User: The target is the bacterial addiction module toxin RelE: MYRIEYGKQAIKALRKMPKNMRHRIMEKVNTLASAPFYAANVKKLSGSENVYRLRVADWRIVYIVEDDRLLISIVKIDARGGVYK
The starting antibody Fv, numbered sequentially along each chain, is: VH: EVQLQESGPSLVKPSQTLSLTCSVTGDSVTNLNWSWIRKFPGNKLEYMGYINRSGSTYYHPSLKSRISITRDTSKNQHYLQLSSVTTEDTATYYCANRSGEYWGEGTLVTVSA VL: DIVLTQSPATLSVTPGDSVSLSCRASQSVSYRLHWYQQKSHESPRLLIKYELLQASGIPSRFSGSGSGTDFTLSINSVETEDFGMYFCQQESRKPTTFGGGTKLEIK

A model of the two together, with the target as the first chain:
């Protein structure tokens, strides 16, 4: 089971969004701990090893899987289409 | 605590094979991905390659014909071999895990006639 | 190969100053951009991983920013132990490459 680590940008984004969306995103991210590669709404990003994107509504969550440390690092959380400017 | 220590010759003659050992303590050599990095005179770093937990390897294209990275689980070690060395291979050699979290102290290898 | 160009080559500062070190990539780097510190006679030390994330045990005065081709390591209120070499590294595209480094030295 993977540990989950949030970066500073990700924490700031979570704090700024509506709390119902924050809870929804954190819940979906927690499901990655047991299945980081093949969950619904997950896409492996091309051009980089072990970089993935989880989509939750209009939000994109970029994360890195460090399999040799059993660690998922949440690098960036952004709204698609500029929901928060 | 994971600790890494490089060992091997400090002087190698041109055309010979450079062989270095990284001894691992604090975890099994099969639990992490292991890399070799070297630092040339003038502070230029080169990522030489790695061996994954699965045993698969990646090598820098400029070294691919001359490099081998292997491991021995019974000794808890991983190894670098670099064949046909020249004076341009003179560098400090480091072993590290692939994520860069753990590094050995480094060992200077001079290639000289 | 992705070339990482670090600037300035040398940065002279007084302890307490805040500084920014630049790393420019010749092609876009997707997330797998890291920063290392290397002091004299020491092994490299991972500071910032994946552009933005502090490595374990790294003081909060170190932060990373940027994306794509332009990346910055910021050190707020430089301390005497911070002087040394700083390297960026990308592993987004093989071969994995390092920048040429920035030397942070006392003024």
């Amino acid at each position: 089971m993977y540990r989950i680590e949030y970066g500073k940008q990700a924490i700031k984004a979570l704090r700024k969004m509506p709390k119902n969306m924050r809870h929804r995103i954190m819940e979906k991210v927690n499901t990655l701990a047991s299945a980081p590669f093949y969950a619904a709404n997950v896409k492996k990003l091309s051009g980089s090893e072990n970089v993935y994107r989880l989509r939750v509504a209009d939000w994109r969550i970029v994360y890195i899987v460090e399999d040799d440390r059993l660690l998922i690092s949440i690098v960036k959380i952004d709204a698609r289409g500029g929901v928060y400017k | 605590e994971v600790q890494l220590q490089e060992s091997g010759p400090s002087l190698v003659k041109p055309s010979q094979t450079l062989s270095l050992t990284c001894s691992v303590t604090g975890d099994s050599v099969t639990n992490l991905n292991w890399s070799w990095i070297r630092k040339f005179p003038g502070n230029k770093l080169e990522y030489m390659g790695y061996i994954n937990r699965s045993g698969s390897t990646y090598y820098h294209p400029s070294l691919k014909s001359r490099i081998s990275i292997t491991r021995d689980t019974s000794k808890n070690q991983h190894y670098l071999q670099l064949s046909s060395v020249t004076t341009e291979d003179t560098a400090t050699y480091y072993c590290a895990n692939r994520s860069g979290e753990y590094w050995g102290e480094g060992t200077l290898v001079t290639v000289s006639a | 190969d992705i070339v990482l160009t670090q600037s300035p080559a040398t940065l002279s500062v007084t302890p307490g100053d805040s500084v920014s070190l630049s790393c420019r990539a010749s092609q876009s780097v997707s997330y797998r951009l890291h920063w290392y510190q290397q002091k004299s006679h020491e092994s490299p030390r991972l500071l910032i991983k994946y552009e933005l994330l502090q490595a374990s045990g790294i003081p909060s005065r170190f932060s990373g920013s940027g994306s794509g081709t332009d990346f910055t390591l910021s050190i707020n209120s430089v301390e005497t132990e911070d002087f040394g070499m700083y390297f960026c590294q990308q592993e987004s595209r093989k071969p994995t490459t390092f920048g040429g480094g920035t030397k942070l030295e006392i003024k």

Reply: All structures and binding effects here are computed predictions, not laboratory measurements.

User: Does heavy-chain p.Asn33Ser weaken predicted binding?

Reply: No, it is essentially unchanged. In CDR-H1, Asn33 rests against target Asp68, while serine adds hydrogen bonds to it. Light-chain Ser92 loses its bond to target Ser48, possibly offsetting that gain. The starting design stays.

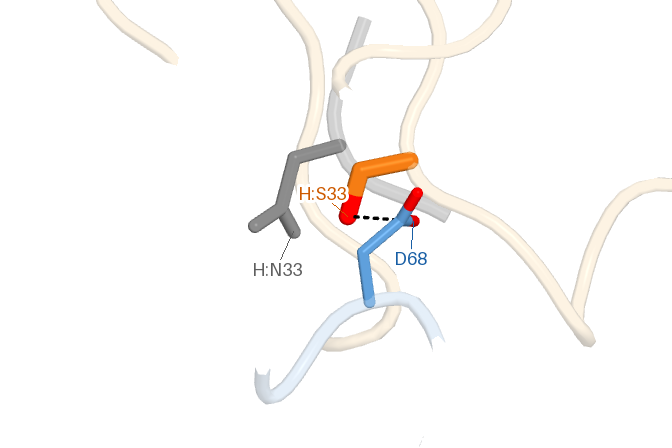
Heavy-chain p.Asn33Ser beside target Asp68, with the old side chain gray, the new one orange and the target blue. Here and below, any dashes link polar atoms that lie close in one sampled model; the text follows the consensus of the predictions, so the two can differ.

User: What is the expected effect of heavy-chain p.Leu32Asn + light-chain p.Leu53Tyr + p.Ser92Asn?

Reply: Little or none, so the mutant is set aside. Light-chain Tyr53 covers more target surface than leucine and hydrogen-bonds to Glu5. However, heavy-chain Asn32 only grazes target Asp68, light-chain Asn92 holds target Ser48 but releases Gly47, and two salt bridges disappear. Gains and losses may cancel.

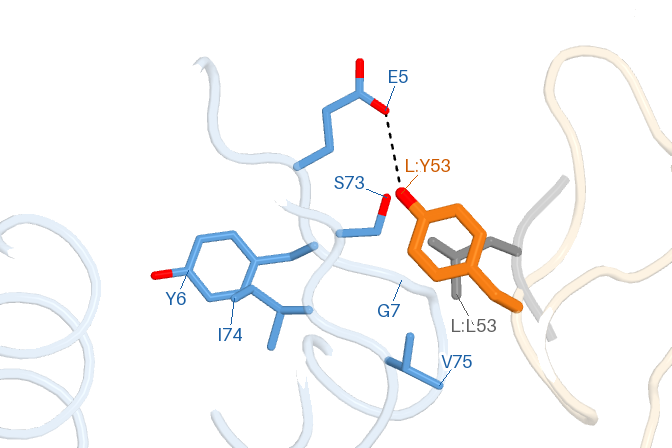
Light-chain p.Leu53Tyr with target Glu5, Tyr6, Gly7, Ser73, Ile74 and Val75.

User: Would heavy-chain p.Asn33Ser + light-chain p.Glu51Ile + p.Leu53Ser leave binding unaffected?

Reply: No, predicted binding rises, making this the best design so far. Heavy-chain Ser33 hydrogen-bonds to target Asp68. In light-chain CDR-L2, position 51 has no lasting contact either way, Ser53 gives up leucine's packing, and Leu52 reaches target Lys76. Since p.Asn33Ser alone tied, the light-chain changes probably contribute, though the contacts do not clearly show how.

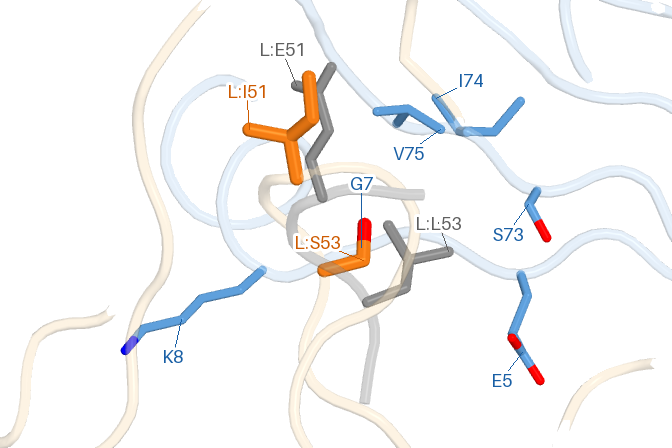
Light-chain p.Glu51Ile + p.Leu53Ser near target Gly7, Lys8, Ile74 and Val75.

User: True or false: heavy-chain p.Glu101Asp + light-chain p.Ser53Leu + p.Gln54Ser would outperform the best design so far.

Reply: False, they are predicted to tie, so nothing is kept. Heavy-chain Asp101 preserves the salt bridge to target Arg69, suggesting either acid can serve. Light-chain Leu53 packs against target Val75, while the shorter Ser54 largely loses glutamine's contact with target Lys8.

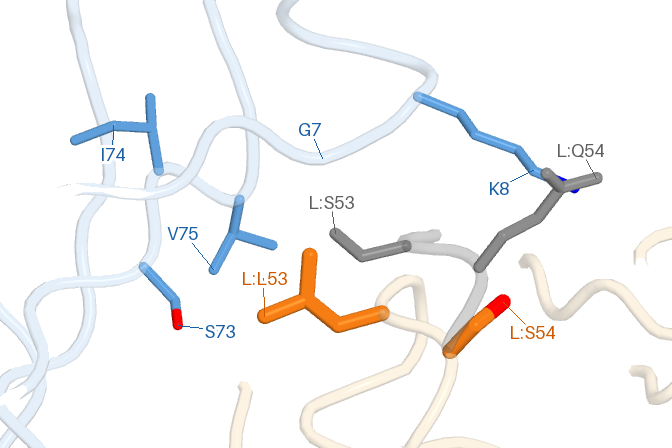
Light-chain p.Ser53Leu + p.Gln54Ser near target Gly7, Lys8 and Val75.

User: Does heavy-chain p.Ser33Phe + light-chain p.Ser53Ile + p.Gln54Leu make a weaker binder?

Reply: Yes, it is predicted to be weaker and is dropped. Heavy-chain Phe33 lies against target Asp67 and Asp68 but cannot supply serine's hydrogen bond. Light-chain Ile53 packs against target Gly7 and Val75, while Leu54 loses target Lys8. Nonpolar groups may suit these charged neighbours poorly, but no single mutation can be blamed.

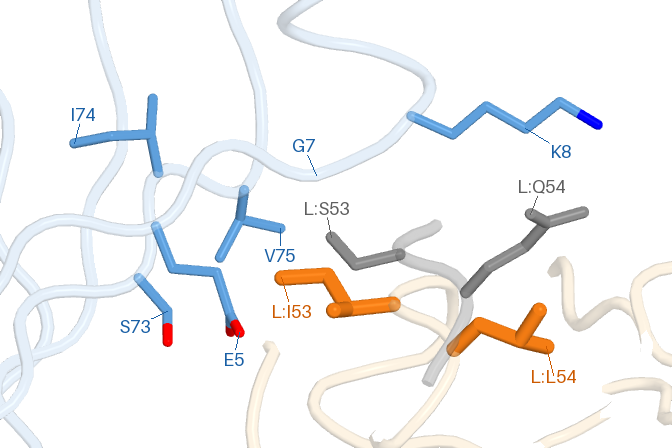
Light-chain p.Ser53Ile + p.Gln54Leu near target Gly7, Lys8 and Val75.

User: In short, what should light-chain p.Tyr31Ile do to binding?

Reply: It is expected to diminish it sharply, and is not kept. Tyr31 in CDR-L1 covers target Val51, Val62 and Val75, a hydrophobic patch on the strands. With isoleucine, no reliable bound arrangement emerges. Hydrophobicity alone seems insufficient, and the ring's reach and breadth probably matter.

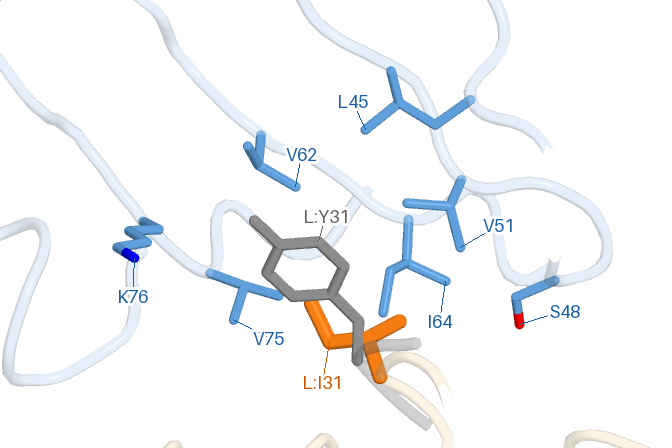
Light-chain p.Tyr31Ile with target Val51, Val62 and Val75.

User: Is it true that heavy-chain p.Ser33His + light-chain p.Arg32Leu + p.Gln54Leu leaves binding unaffected?

Reply: No, predicted binding drops steeply, so the mutant is discarded. Light-chain Arg32 lies along target Ser48 and hydrogen-bonds to the Glu49 backbone, whereas leucine just packs against Val51. Heavy-chain His33 trades the bond to target Asp68 for packing, and light-chain Leu54 again loses target Lys8. These polar losses may add up.

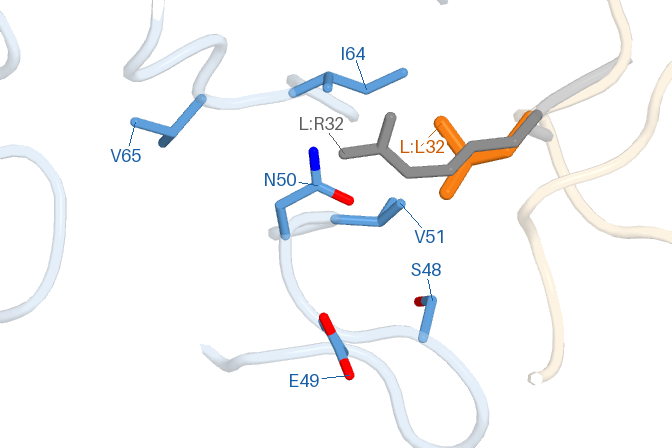
Light-chain p.Arg32Leu with target Ser48, Glu49 and Val51.

User: True or false: heavy-chain p.Asn31Ser would beat the best design so far.

Reply: False, the prediction is a tie, and Asn31 stays. Both side chains at this CDR-H1 position scarcely reach target Asp68, so there is apparently little to gain or lose.

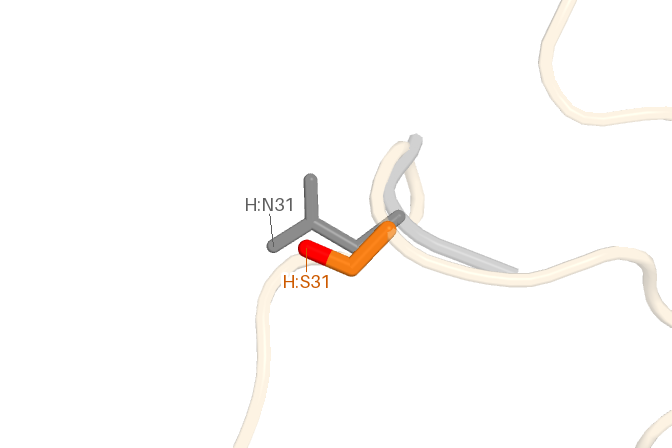
Heavy-chain p.Asn31Ser, with no target residue near enough to draw.

User: Does light-chain p.Arg32Asn weaken binding?

Reply: Yes, according to the prediction, so arginine stays. Asparagine hydrogen-bonds to target Asn50 but abandons Ser48 and the Glu49 backbone. Light-chain Ser30 and Tyr50 also lose hydrogen bonds, although salt bridges form elsewhere. Arginine's long, positive side chain probably holds this acidic loop better than asparagine or leucine.

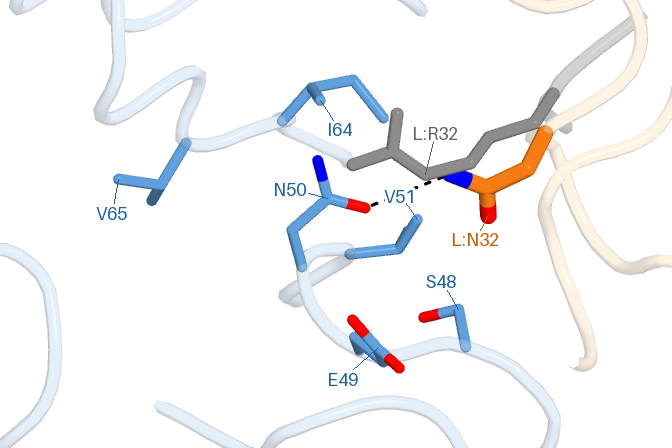
Light-chain p.Arg32Asn with target Ser48, Glu49 and Asn50.

User: What effect is expected from heavy-chain p.Leu32Arg?

Reply: Diminished binding, so it is not adopted. Like leucine, arginine only brushes target Asp68 and Arg69, forming no salt bridge. Nearby polar contacts appear, while light-chain contacts with target Lys8 and Lys76 vanish. Repulsion from Arg69 is possible, but the contacts give no clear explanation.

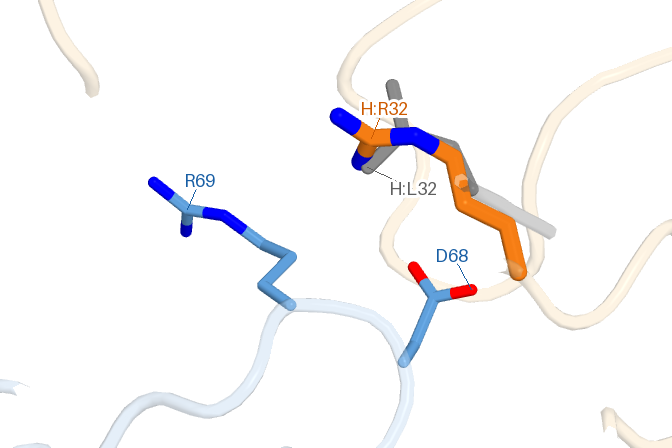
Heavy-chain p.Leu32Arg near target Asp68 and Arg69.

User: Would light-chain p.Ser92Leu leave binding as it is?

Reply: No, predicted binding falls greatly, and serine stays. From CDR-L3, Ser92 hydrogen-bonds to the target's Gly47 backbone and to Ser48. Leucine merely leans on Ser48, and light-chain Ser30 loses its bond there too. This loop seems to need a compact polar partner, consistent with asparagine being tolerated in an earlier combination.

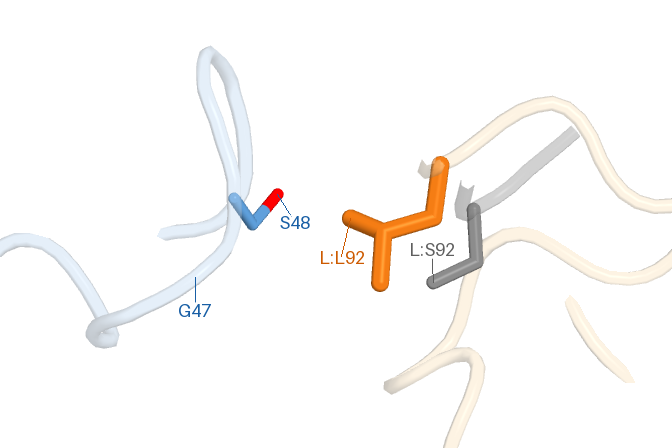
Light-chain p.Ser92Leu with target Gly47 and Ser48.

User: True or false: light-chain p.Ser30Thr would outperform the best design so far.

Reply: True in the prediction, and it takes that place. Threonine keeps the backbone hydrogen bond to target Ser48 and now packs against that residue. Light-chain Tyr31 and Leu52 gain contacts with target Lys76 and Val75, respectively. The added methyl group may seat CDR-L1 more snugly while preserving its polarity.

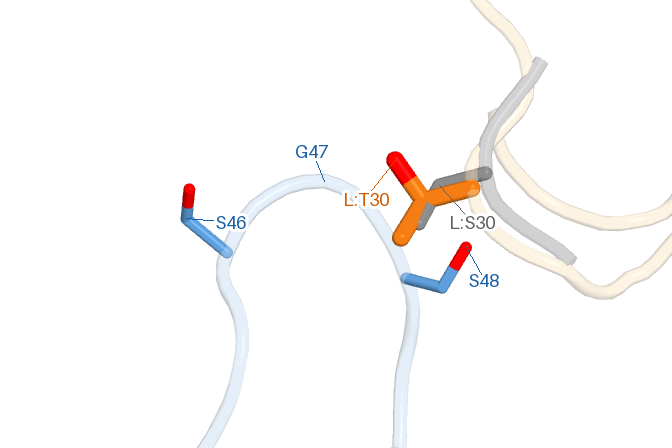
Light-chain p.Ser30Thr with target Ser46, Gly47 and Ser48.

User: Does heavy-chain p.Arg53Gln + p.Ser99Asn + light-chain p.Tyr50Leu give a weaker binder?

Reply: Yes, far weaker as modelled, with no dependable complex, so it is dropped. Light-chain Tyr50 covers target Ile64, Ser73 and Val75 and hydrogen-bonds to Glu66, a double role leucine cannot fill. Heavy-chain Arg53 bonds to the target's Asp67 backbone, and heavy-chain Ser99 touches target Arg69. Losing the tyrosine is a plausible cause, but it is not isolated.

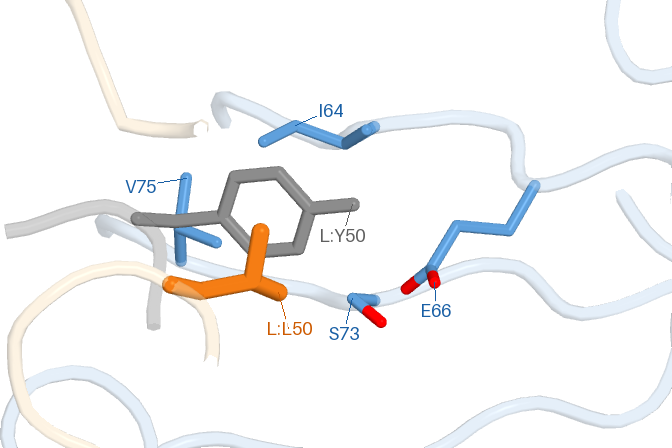
Light-chain p.Tyr50Leu with target Ile64, Glu66, Ser73 and Val75.

User: Briefly, what is expected of heavy-chain p.Ser99Tyr?

Reply: Enhanced binding, and it becomes the best design so far. Serine in CDR-H3 touches only target Arg69, whereas tyrosine spans Glu66, Asp68 and Arg69 and hydrogen-bonds to Asp68. Heavy-chain Ser33 and Arg98 also form polar links to that aspartate. A broad ring with a polar tip appears to suit this charged surface.

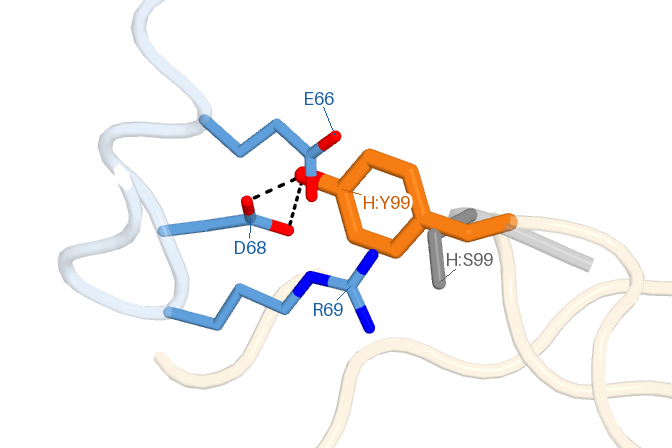
Heavy-chain p.Ser99Tyr with target Glu66, Asp68 and Arg69.

User: Is binding unaffected by heavy-chain p.Tyr99Asn + light-chain p.Ser53Ala + p.Ser92Arg?

Reply: No, predicted binding plummets and no convincing placement is found, so none is kept. The mutant removes the heavy-chain ring over target Asp68 and puts a bulky arginine where light-chain Ser92 bonds to target Gly47 and Ser48. Either could be responsible, while light-chain Ser53 has little contact to lose.

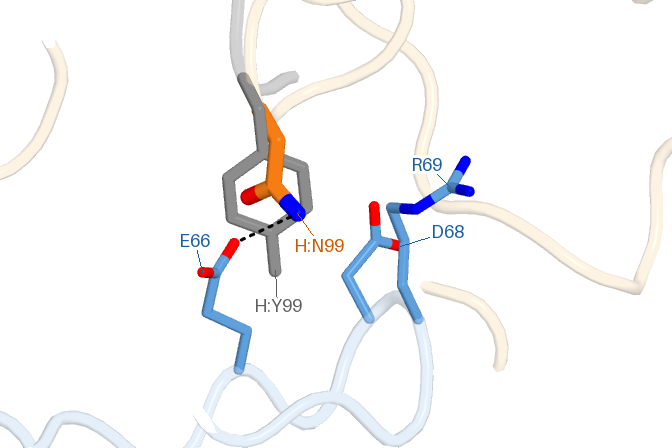
Heavy-chain p.Tyr99Asn with target Glu66, Asp68 and Arg69.

User: Which design is best overall, and what does this target want?

Reply: The best carries heavy-chain p.Asn33Ser + p.Ser99Tyr and light-chain p.Ser30Thr + p.Glu51Ile + p.Leu53Ser. It is predicted to bind far better than the start, with a confidently modelled interface: VH: EVQLQESGPSLVKPSQTLSLTCSVTGDSVTNLSWSWIRKFPGNKLEYMGYINRSGSTYYHPSLKSRISITRDTSKNQHYLQLSSVTTEDTATYYCANRYGEYWGEGTLVTVSA VL: DIVLTQSPATLSVTPGDSVSLSCRASQSVTYRLHWYQQKSHESPRLLIKYILSQASGIPSRFSGSGSGTDFTLSINSVETEDFGMYFCQQESRKPTTFGGGTKLEIK

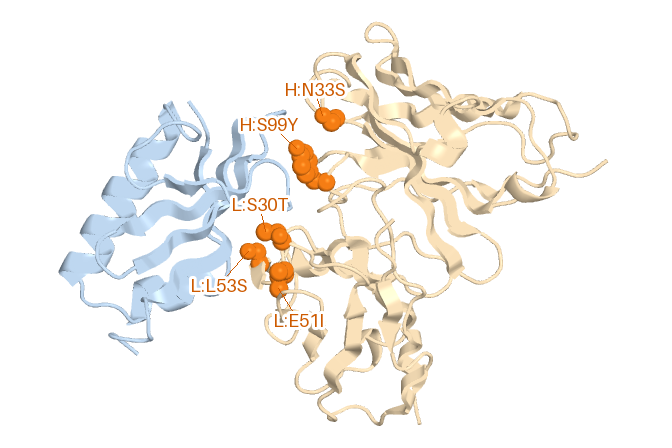
The final complex, with the target pale blue, the binder pale orange and changed side chains as orange spheres.

The predictions favor aromatic rings over the target's hydrophobic strands: light-chain Tyr31 on Val51, Val62 and Val75, and probably light-chain Tyr50 on Ile64 and Glu66.

Along the target's Gly47 to Glu49 loop, they favor hydrogen-bonding partners on the light chain: compact Thr30 and Ser92, and long, positive Arg32.

Around target Asp68, they favor heavy-chain Tyr99, supported by Ser33, Arg53 and Arg98, with an acid at heavy-chain 101 facing target Arg69.

They argue against aliphatic replacements for light-chain Tyr31 or Ser92, shortening light-chain Arg32, and arginine at heavy-chain 32. Rings at heavy-chain 33 and leucine at light-chain 54 also look unpromising, though they appear only in combinations.